Student: The target is a bacterial ABM domain-containing protein, with the sequence: MPITRFIYITIDPADVDKAVDIWKKECGPLMIQQKGCISERLLRSRDAHEFISCSEWDSEADIEMYAHSDAHAEIVRHTRRLKGAKAEVKLYEAVT

The starting nanobody, numbered sequentially along its chain, is: EVQLVESGGGLVQAGGSLRLSCVASGIDISRHRMAWYRQPPGNERDWVATIKGTTTYYADSVKGRFTVSRDNAKNTLYLQMNSLEPEDTATYYCWDDDKFIWGQGTLVTVSS

A model of the two together, with the target as the first chain:
């Protein structure tokens, strides 16, 4: 069952360009290479200082394998560069 | 405000045991994906263990020796470390994967 994973991210406005750069150069490329990752996008809110990391996965099992991978650990390490970042992770399955 | 505070680190001889604690305040971690990471001297932070609900996951290097657990009444995450080796020497960090929050770390030194 395909799963869509959203990470709702709020960051300091001063760090917006830095966050985009880290994601484009470091995080996104690692995520898309993981087993079961179908797609990955970073979305910026037009109205607020928030982002959504939106990824699609073949299964929740693949997300769990990724969550324990070296790649995920590397992505997590980059969060130290984004002071005050807050997140909320939610999983969805398509009903249509 | 929201904090994760680790404790329980120290100096221990190889073969010994330690129990680390991570006390959360300002958030309820009972349903979050919580993890332990460690940073050996001069190296990057490596994933150690994760707990989500009642399910636990371990890095190969610690499997069978370390146990992650949670006490929801105390809003506290634990790492029981047994059969410690010098290679386990590191600063250990608590991580909330749902909220992107790091603790400040607690140092574990394993002497031979």
């Amino acid at each position: 069952m395909p799963i869509t994973r959203f990470i709702y991210i709020t960051i300091d406005p001063a760090d917006v360009d830095k966050a985009v750069d880290i994601w484009k150069k470091e995080c996104g490329p690692l995520m898309i290479q993981q087993k079961g990752c179908i797609s990955e996008r970073l979305l910026r809110s037009r109205d607020a200082h928030e982002f959504i990391s939106c990824s699609e996965w073949d299964s929740e099992a693949d997300i769990e394998m990724y969550a324990h991978s070296d790649a995920h650990a590397e992505i997590v390490r980059h969060t130290r560069r984004l002071k005050g970042a807050k997140a909320e992770v939610k999983l969805y399955e398509a009903v249509t | 405000e929201v904090q994760l505070v680790e404790s329980g680190g120290g100096l221990v001889q190889a073969g010994g045991s330690l129990r680390l604690s991570c006390v959360a305040s300002g958030i309820d971690i009972s349903r979050h994906r919580m993890a332990w990471y460690r940073q050996p001297p001069g190296n990057e932070r490596d994933w150690v263990a994760t707990i989500k609900g009642t399910t636990t996951y371990y890095a190969d290097s610690v499997k069978g020796r370390f146990t992650v657990s949670r006490d929801n009444a105390k809003n506290t995450l634990y790492l029981q470390m047994n059969s410690l080796e010098p290679e386990d020497t590191a600063t250990y960090y608590c991580w909330d994967d749902d909220k992107f929050i790091w603790g400040q770390g607690t140092l574990v030194t394993v002497s031979s």

Tutor: All structures and effects on binding here are computed by a model rather than measured.

Student: What does R33K/Y57K/W95F do to the nanobody?

Tutor: It is predicted to diminish binding sharply. In the parent, R33 forms a salt bridge with the target's E64, Y57 hydrogen-bonds to E64 and lies against H68, and W95 covers the target's V76 and T79. The variant has no reliable modelled placement, and the three replacements cannot be judged separately.

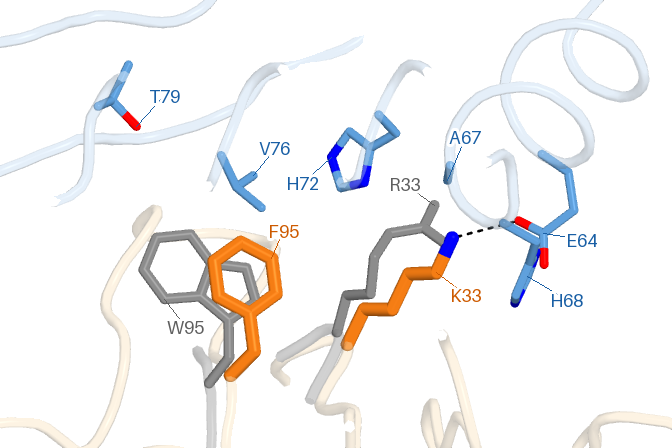
W95F and R33K near target E64, A67, V76 and T79, with old side chains gray, new ones orange and target residues blue. Only one of the repeated predictions is pictured each time, with dashes for its possible hydrogen bonds; some don't hold up in repeat predictions, and the text doesn't count them.

Student: How about R33N/T50S/D97L?

Tutor: This variant is expected to reduce affinity greatly, and its docking is uncertain. Asparagine cannot keep R33's salt bridge. The other replacements alter light contacts: T50 in CDR2 grazes the target's H68, and D97 in CDR3 brushes its H72, V76 and V89.

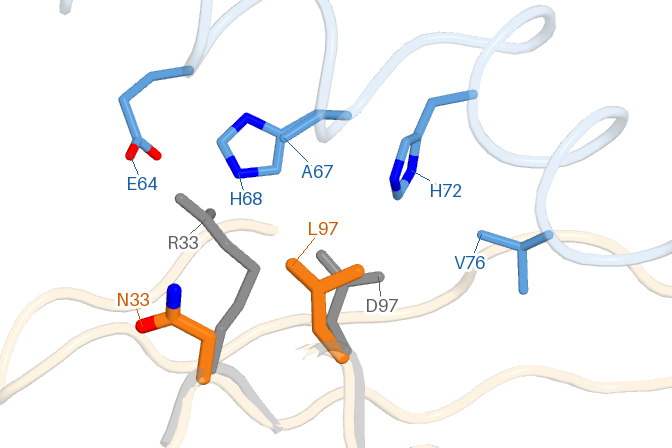
D97L and R33N, overlaid on the parent's pose, near target E64, H72 and V76.

Student: And R33H/Y57N/D97E?

Tutor: Again binding is predicted to diminish steeply, with no trustworthy complex. Both of the binder's partners for target E64 become shorter, while position 97 keeps its charge but grows. Any of these could be responsible.

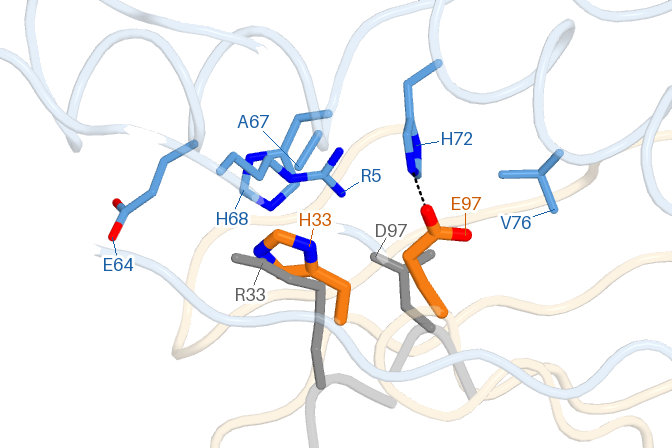
D97E and R33H near target R5, E64, H72 and V76.

Student: What happens with D97L alone?

Tutor: That single replacement is expected to reduce affinity greatly. The model cannot settle on a binding mode, so D97 seems to matter more than its faint contacts suggest. Leucine may remove a useful polar group near the target's H72.

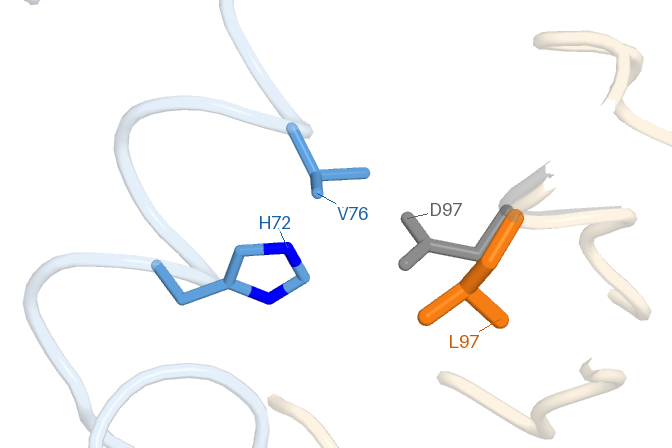
D97L, overlaid on the parent's pose, beside target H72 and V76.

Student: Does D97R behave differently?

Tutor: No, it too is predicted to diminish binding severely and leaves the docking unresolved. Since both a hydrophobic and a positive side chain fare badly, I infer that this spot suits aspartate's short, acidic one.

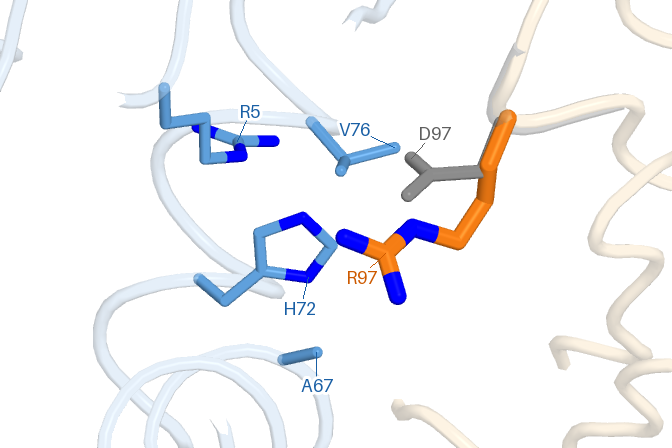
D97R, overlaid on the parent's pose, near target R5, H72 and V76.

Student: What about T55S in CDR2?

Tutor: Predicted binding is essentially unchanged. Neither threonine nor serine makes a lasting contact with the target here, so the lost methyl group probably matters little. The starting design remains the parent.

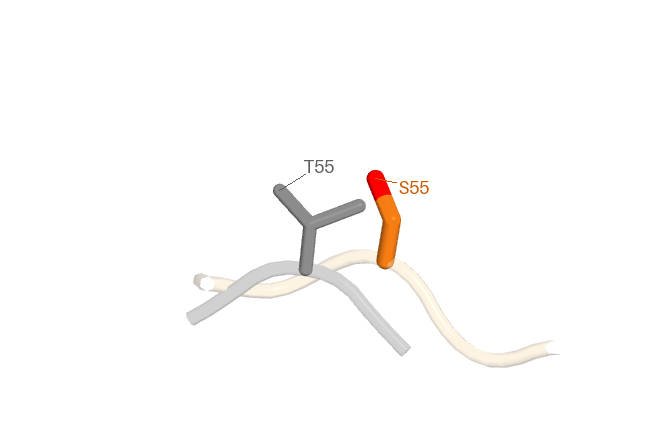
T55S, with no target residue close enough to be drawn.

Student: What comes of R33Y/G53R?

Tutor: The pair is expected to reduce affinity substantially, and no dependable pose emerges. Tyrosine gives up the salt bridge to target E64. G53 has no steady target contact, but arginine there could crowd or reshape CDR2. This variant alone cannot separate those effects.

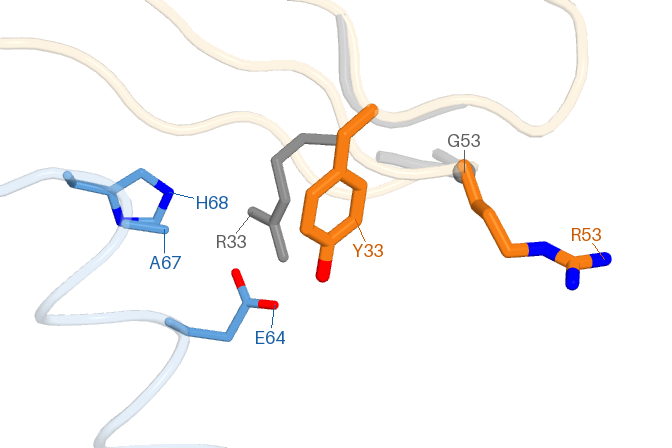
R33Y and G53R, overlaid on the parent's pose, near target E64, A67 and H68.

Student: And T55S/D98N/F100W?

Tutor: This is predicted to boost binding, and it becomes the parent. In CDR3, D98 only skimmed the target's strand at A87 to V89, whereas N98 makes a backbone-to-backbone hydrogen bond with V89. The larger W100 keeps phenylalanine's contacts with target I7, T79 and A87 and also reaches I9.

Some contacts go, including those from binder W95 and W102 to T79. S55 still has no steady partner and was neutral alone, so the gain probably comes from CDR3, though I cannot divide it between the two replacements.

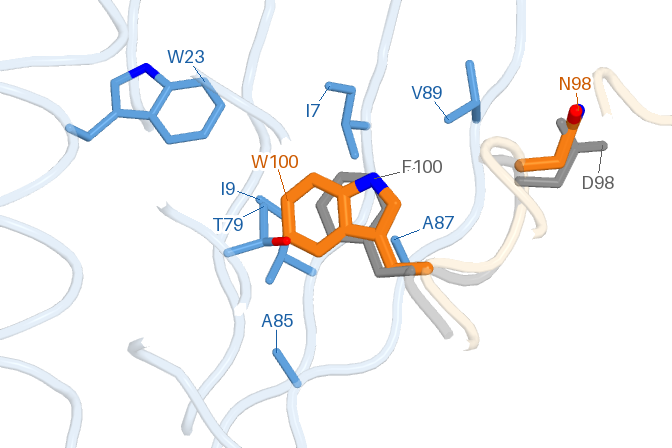
F100W and D98N near target I7, I9, T79, A87 and V89.

Student: From that parent, what does R33K/N98G do?

Tutor: Affinity is expected to be much reduced, with no convincing placement on the target. Lysine keeps the charge but may meet target E64 differently. Glycine could still make the backbone bond to V89, yet its flexibility may loosen the loop.

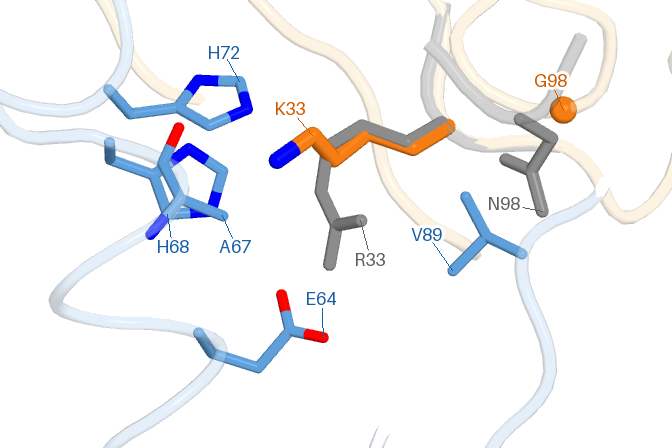
R33K and N98G, overlaid on the parent's pose, near target E64, A67 and V89.

Student: How does T50S/Y57E fare?

Tutor: It is predicted to diminish binding. T50 rests against the target's H68 in this parent, and the smaller serine hardly reaches it. E57 still contacts H68, but trades an aromatic ring for a negative charge near the acidic E64. That may outweigh the added contacts of binder W95 with T79 and K99 with E88.

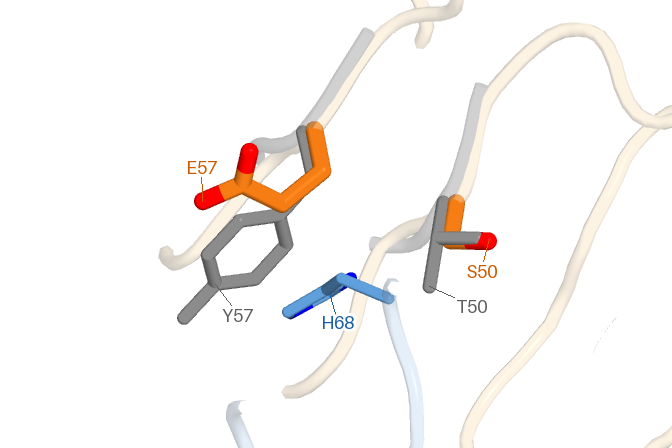
Y57E and T50S beside target H68.

Student: What about T50I/N98D/W100P?

Tutor: These are expected to reduce affinity drastically, and the complex becomes uncertain. Isoleucine adds bulk by target H68, and position 98 regains its negative charge. Proline removes the large ring lying against I7 and I9, and may distort the backbone that pairs with the target's strand.

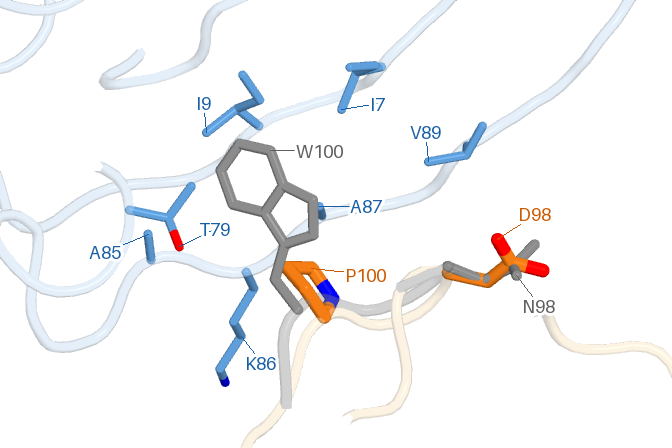
W100P and N98D, overlaid on the parent's pose, near target I7, I9, A87 and V89.

Student: And R33Y by itself?

Tutor: It is predicted to boost binding greatly and is carried forward. The CDR1 tyrosine lies against target E64 and A67, and binder Y57 now leans on E64 and hydrogen-bonds to it. Both R33 and K52 lose their salt bridges to E64, and T50 eases away from H68.

Apparently this helix prefers aromatic cover with hydrogen bonding to ion pairs. The result also casts suspicion on G53R in the earlier pair, although that variant had a different parent.

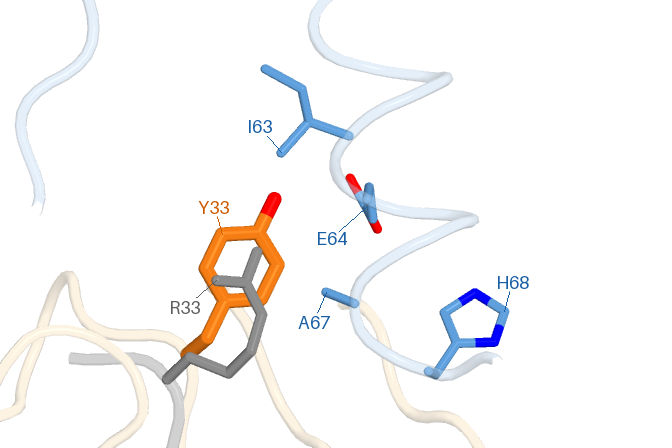
R33Y beside target I63, E64, A67 and H68.

Student: What follows from R31T/Y33R/K99R?

Tutor: Predicted binding is strongly diminished. The restored R33 touches target A67 without recovering its salt bridge, and Y57 no longer leans on E64. R99 keeps the backbone bond to A87 and adds another hydrogen bond there, but lacks K99's salt bridge with target E88. Position 31 stays out of contact. Undoing the tyrosine probably explains much of the loss.

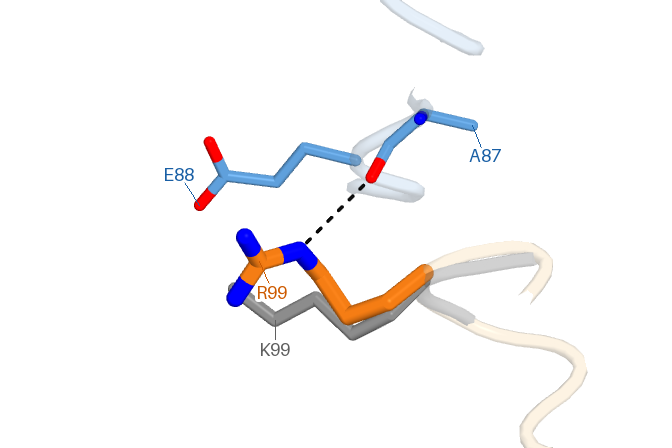
K99R beside target A87 and E88.

Student: What does Y33G/W95R/K99L do?

Tutor: It is expected to reduce affinity heavily, and the model finds no credible arrangement. Glycine strips the ring from target E64 and A67, arginine brings a charge to the hydrophobic V76, and leucine cannot pair with E88's charge. All three are plausible causes.

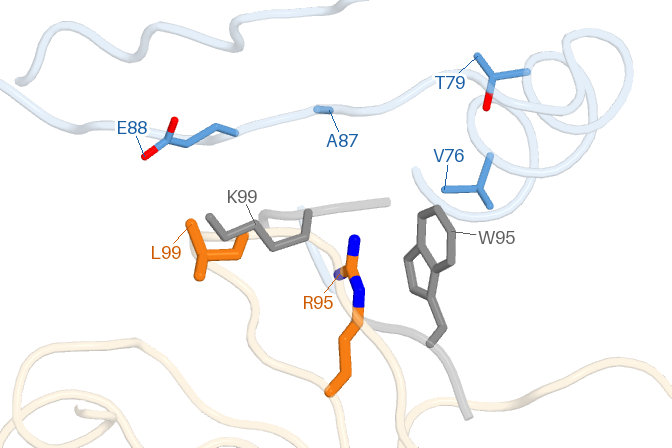
K99L and W95R near target V76, T79, A87 and E88.

Student: And S55Y?

Tutor: This replacement is predicted to diminish binding. In the current parent, S55 hydrogen-bonds to target E64, while tyrosine only grazes it. The long ring presumably cannot put its hydroxyl where serine's sits.

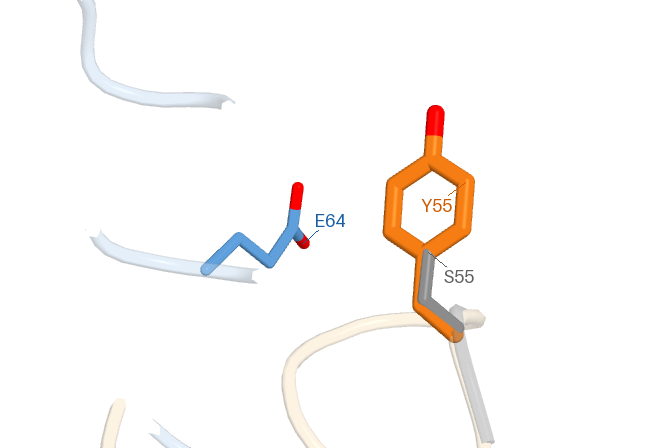
S55Y beside target E64.

Student: How about R31E/K52H?

Tutor: The pair is expected to enhance affinity and becomes the parent. K52 in CDR2 made only a faint contact with target E60, whereas H52 hydrogen-bonds to E64. Binder Y33 also gains a hydrogen bond to E64, and W100 adds contact with target K86. Position 31 has no steady partner before or after, so histidine is the likelier contributor, though the charge reversal could act at a distance.

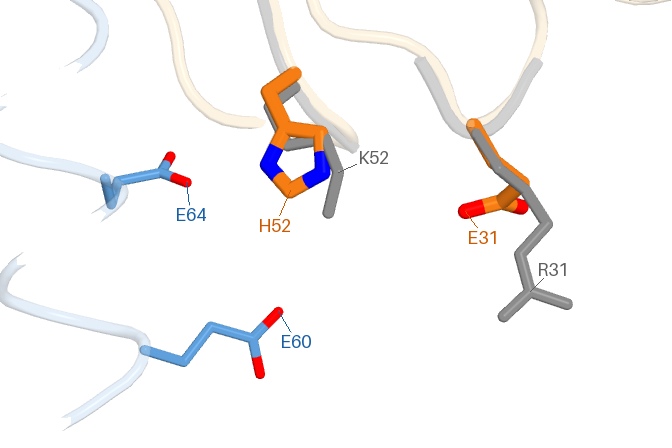
K52H and R31E, with target E60 and E64.

Student: What does Y57Q do?

Tutor: Binding is predicted to diminish greatly. Glutamine still touches target H68 but loses both the hydrogen bond and the close fit with E64. Binder W47 also shifts from H68 to A73, and new contacts from T50 and S55 do not compensate. Tyrosine seems valuable because its ring and hydroxyl span two target residues.

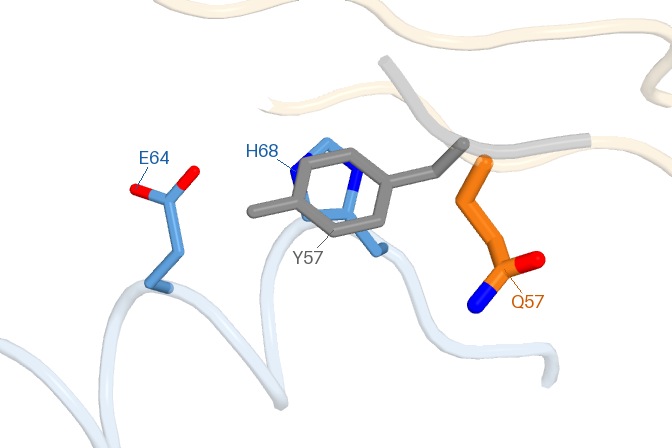
Y57Q beside target E64 and H68.

Student: And S55L?

Tutor: Expected affinity stays about level, so the parent is kept. Serine only brushes target E64 in this parent, and leucine does the same, while W100's contact with K86 slips. A hydroxyl at 55 therefore seems dispensable here, and tyrosine's earlier cost may reflect its bulk or that parent's geometry.

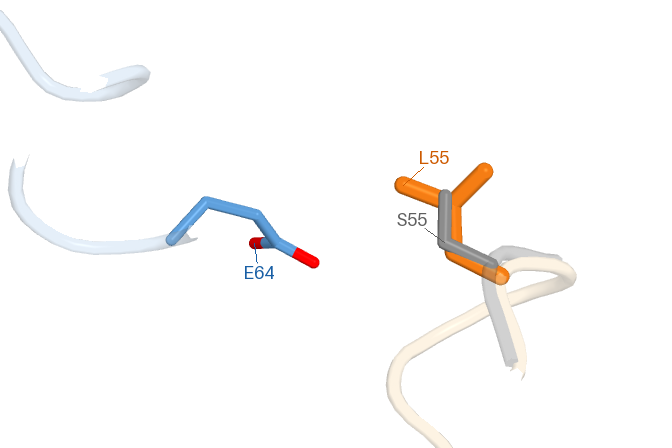
S55L beside target E64.

Student: What about T50I/Y57H/W100E?

Tutor: It is expected to reduce affinity profoundly, leaving no reliable pose. Isoleucine enlarges a residue near target A67, and histidine shortens position 57's reach toward E64. Glutamate puts a charge where W100 nestles among the target's I7, I9, W23, T79 and A85 to A87. That looks costly, but none of the three is isolated.

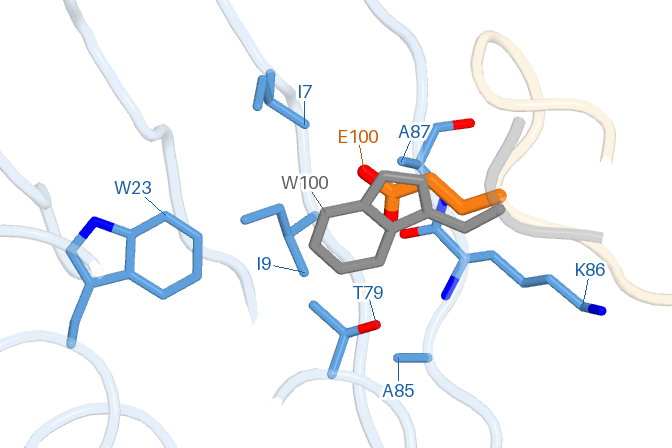
W100E, overlaid on the parent's pose, among target I7, I9, W23, T79 and A87.

Student: Which design comes out best overall?

Tutor: The one carrying R31E/R33Y/K52H/T55S/D98N/F100W. It is predicted to boost binding greatly over the start, with a confidently modelled interface. Its sequence is: EVQLVESGGGLVQAGGSLRLSCVASGIDISEHYMAWYRQPPGNERDWVATIHGTSTYYADSVKGRFTVSRDNAKNTLYLQMNSLEPEDTATYYCWDDNKWIWGQGTLVTVSS

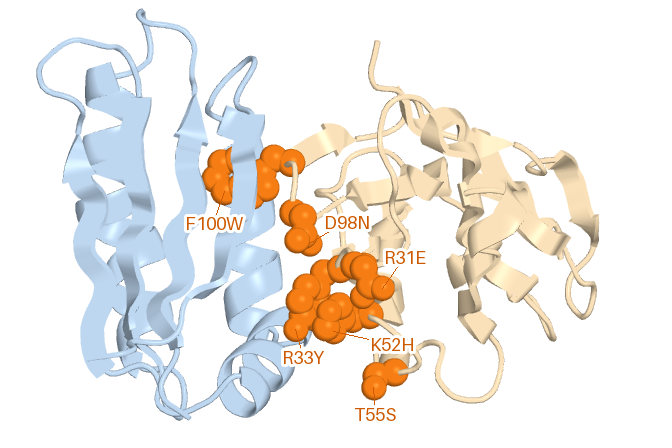
The whole final complex, with the target pale blue, the binder pale orange and side chains that differ from the start as orange spheres.

Student: So what does this target want from a binder?

Tutor: Along the target's E64, A67 and H68, the predictions favor aromatic hydrogen-bond donors. Tyrosines at binder positions 33 and 57 have the clearest support, and H52 joins them around E64.

In CDR3, they favor aspartate at 97, which hydrogen-bonds to target H72 in the final design. N98 and K99 pair through their backbones with V89 and A87, and K99 adds a salt bridge to E88. Tryptophan at 100 fills the largely hydrophobic site around I7, I9 and W23. Support for those three positions comes only from combined replacements.

The rest of the interface uses binder Y37, W95 and W102 against V76, W47 against H68, and E44 and R45 by R77, though none is varied alone.

The predictions argue against leucine or arginine at 97, glutamine at 57, tyrosine at 55 and a return to arginine at 33. Less certainly, they disfavor arginine at 53 and charged replacements for either CDR3 tryptophan.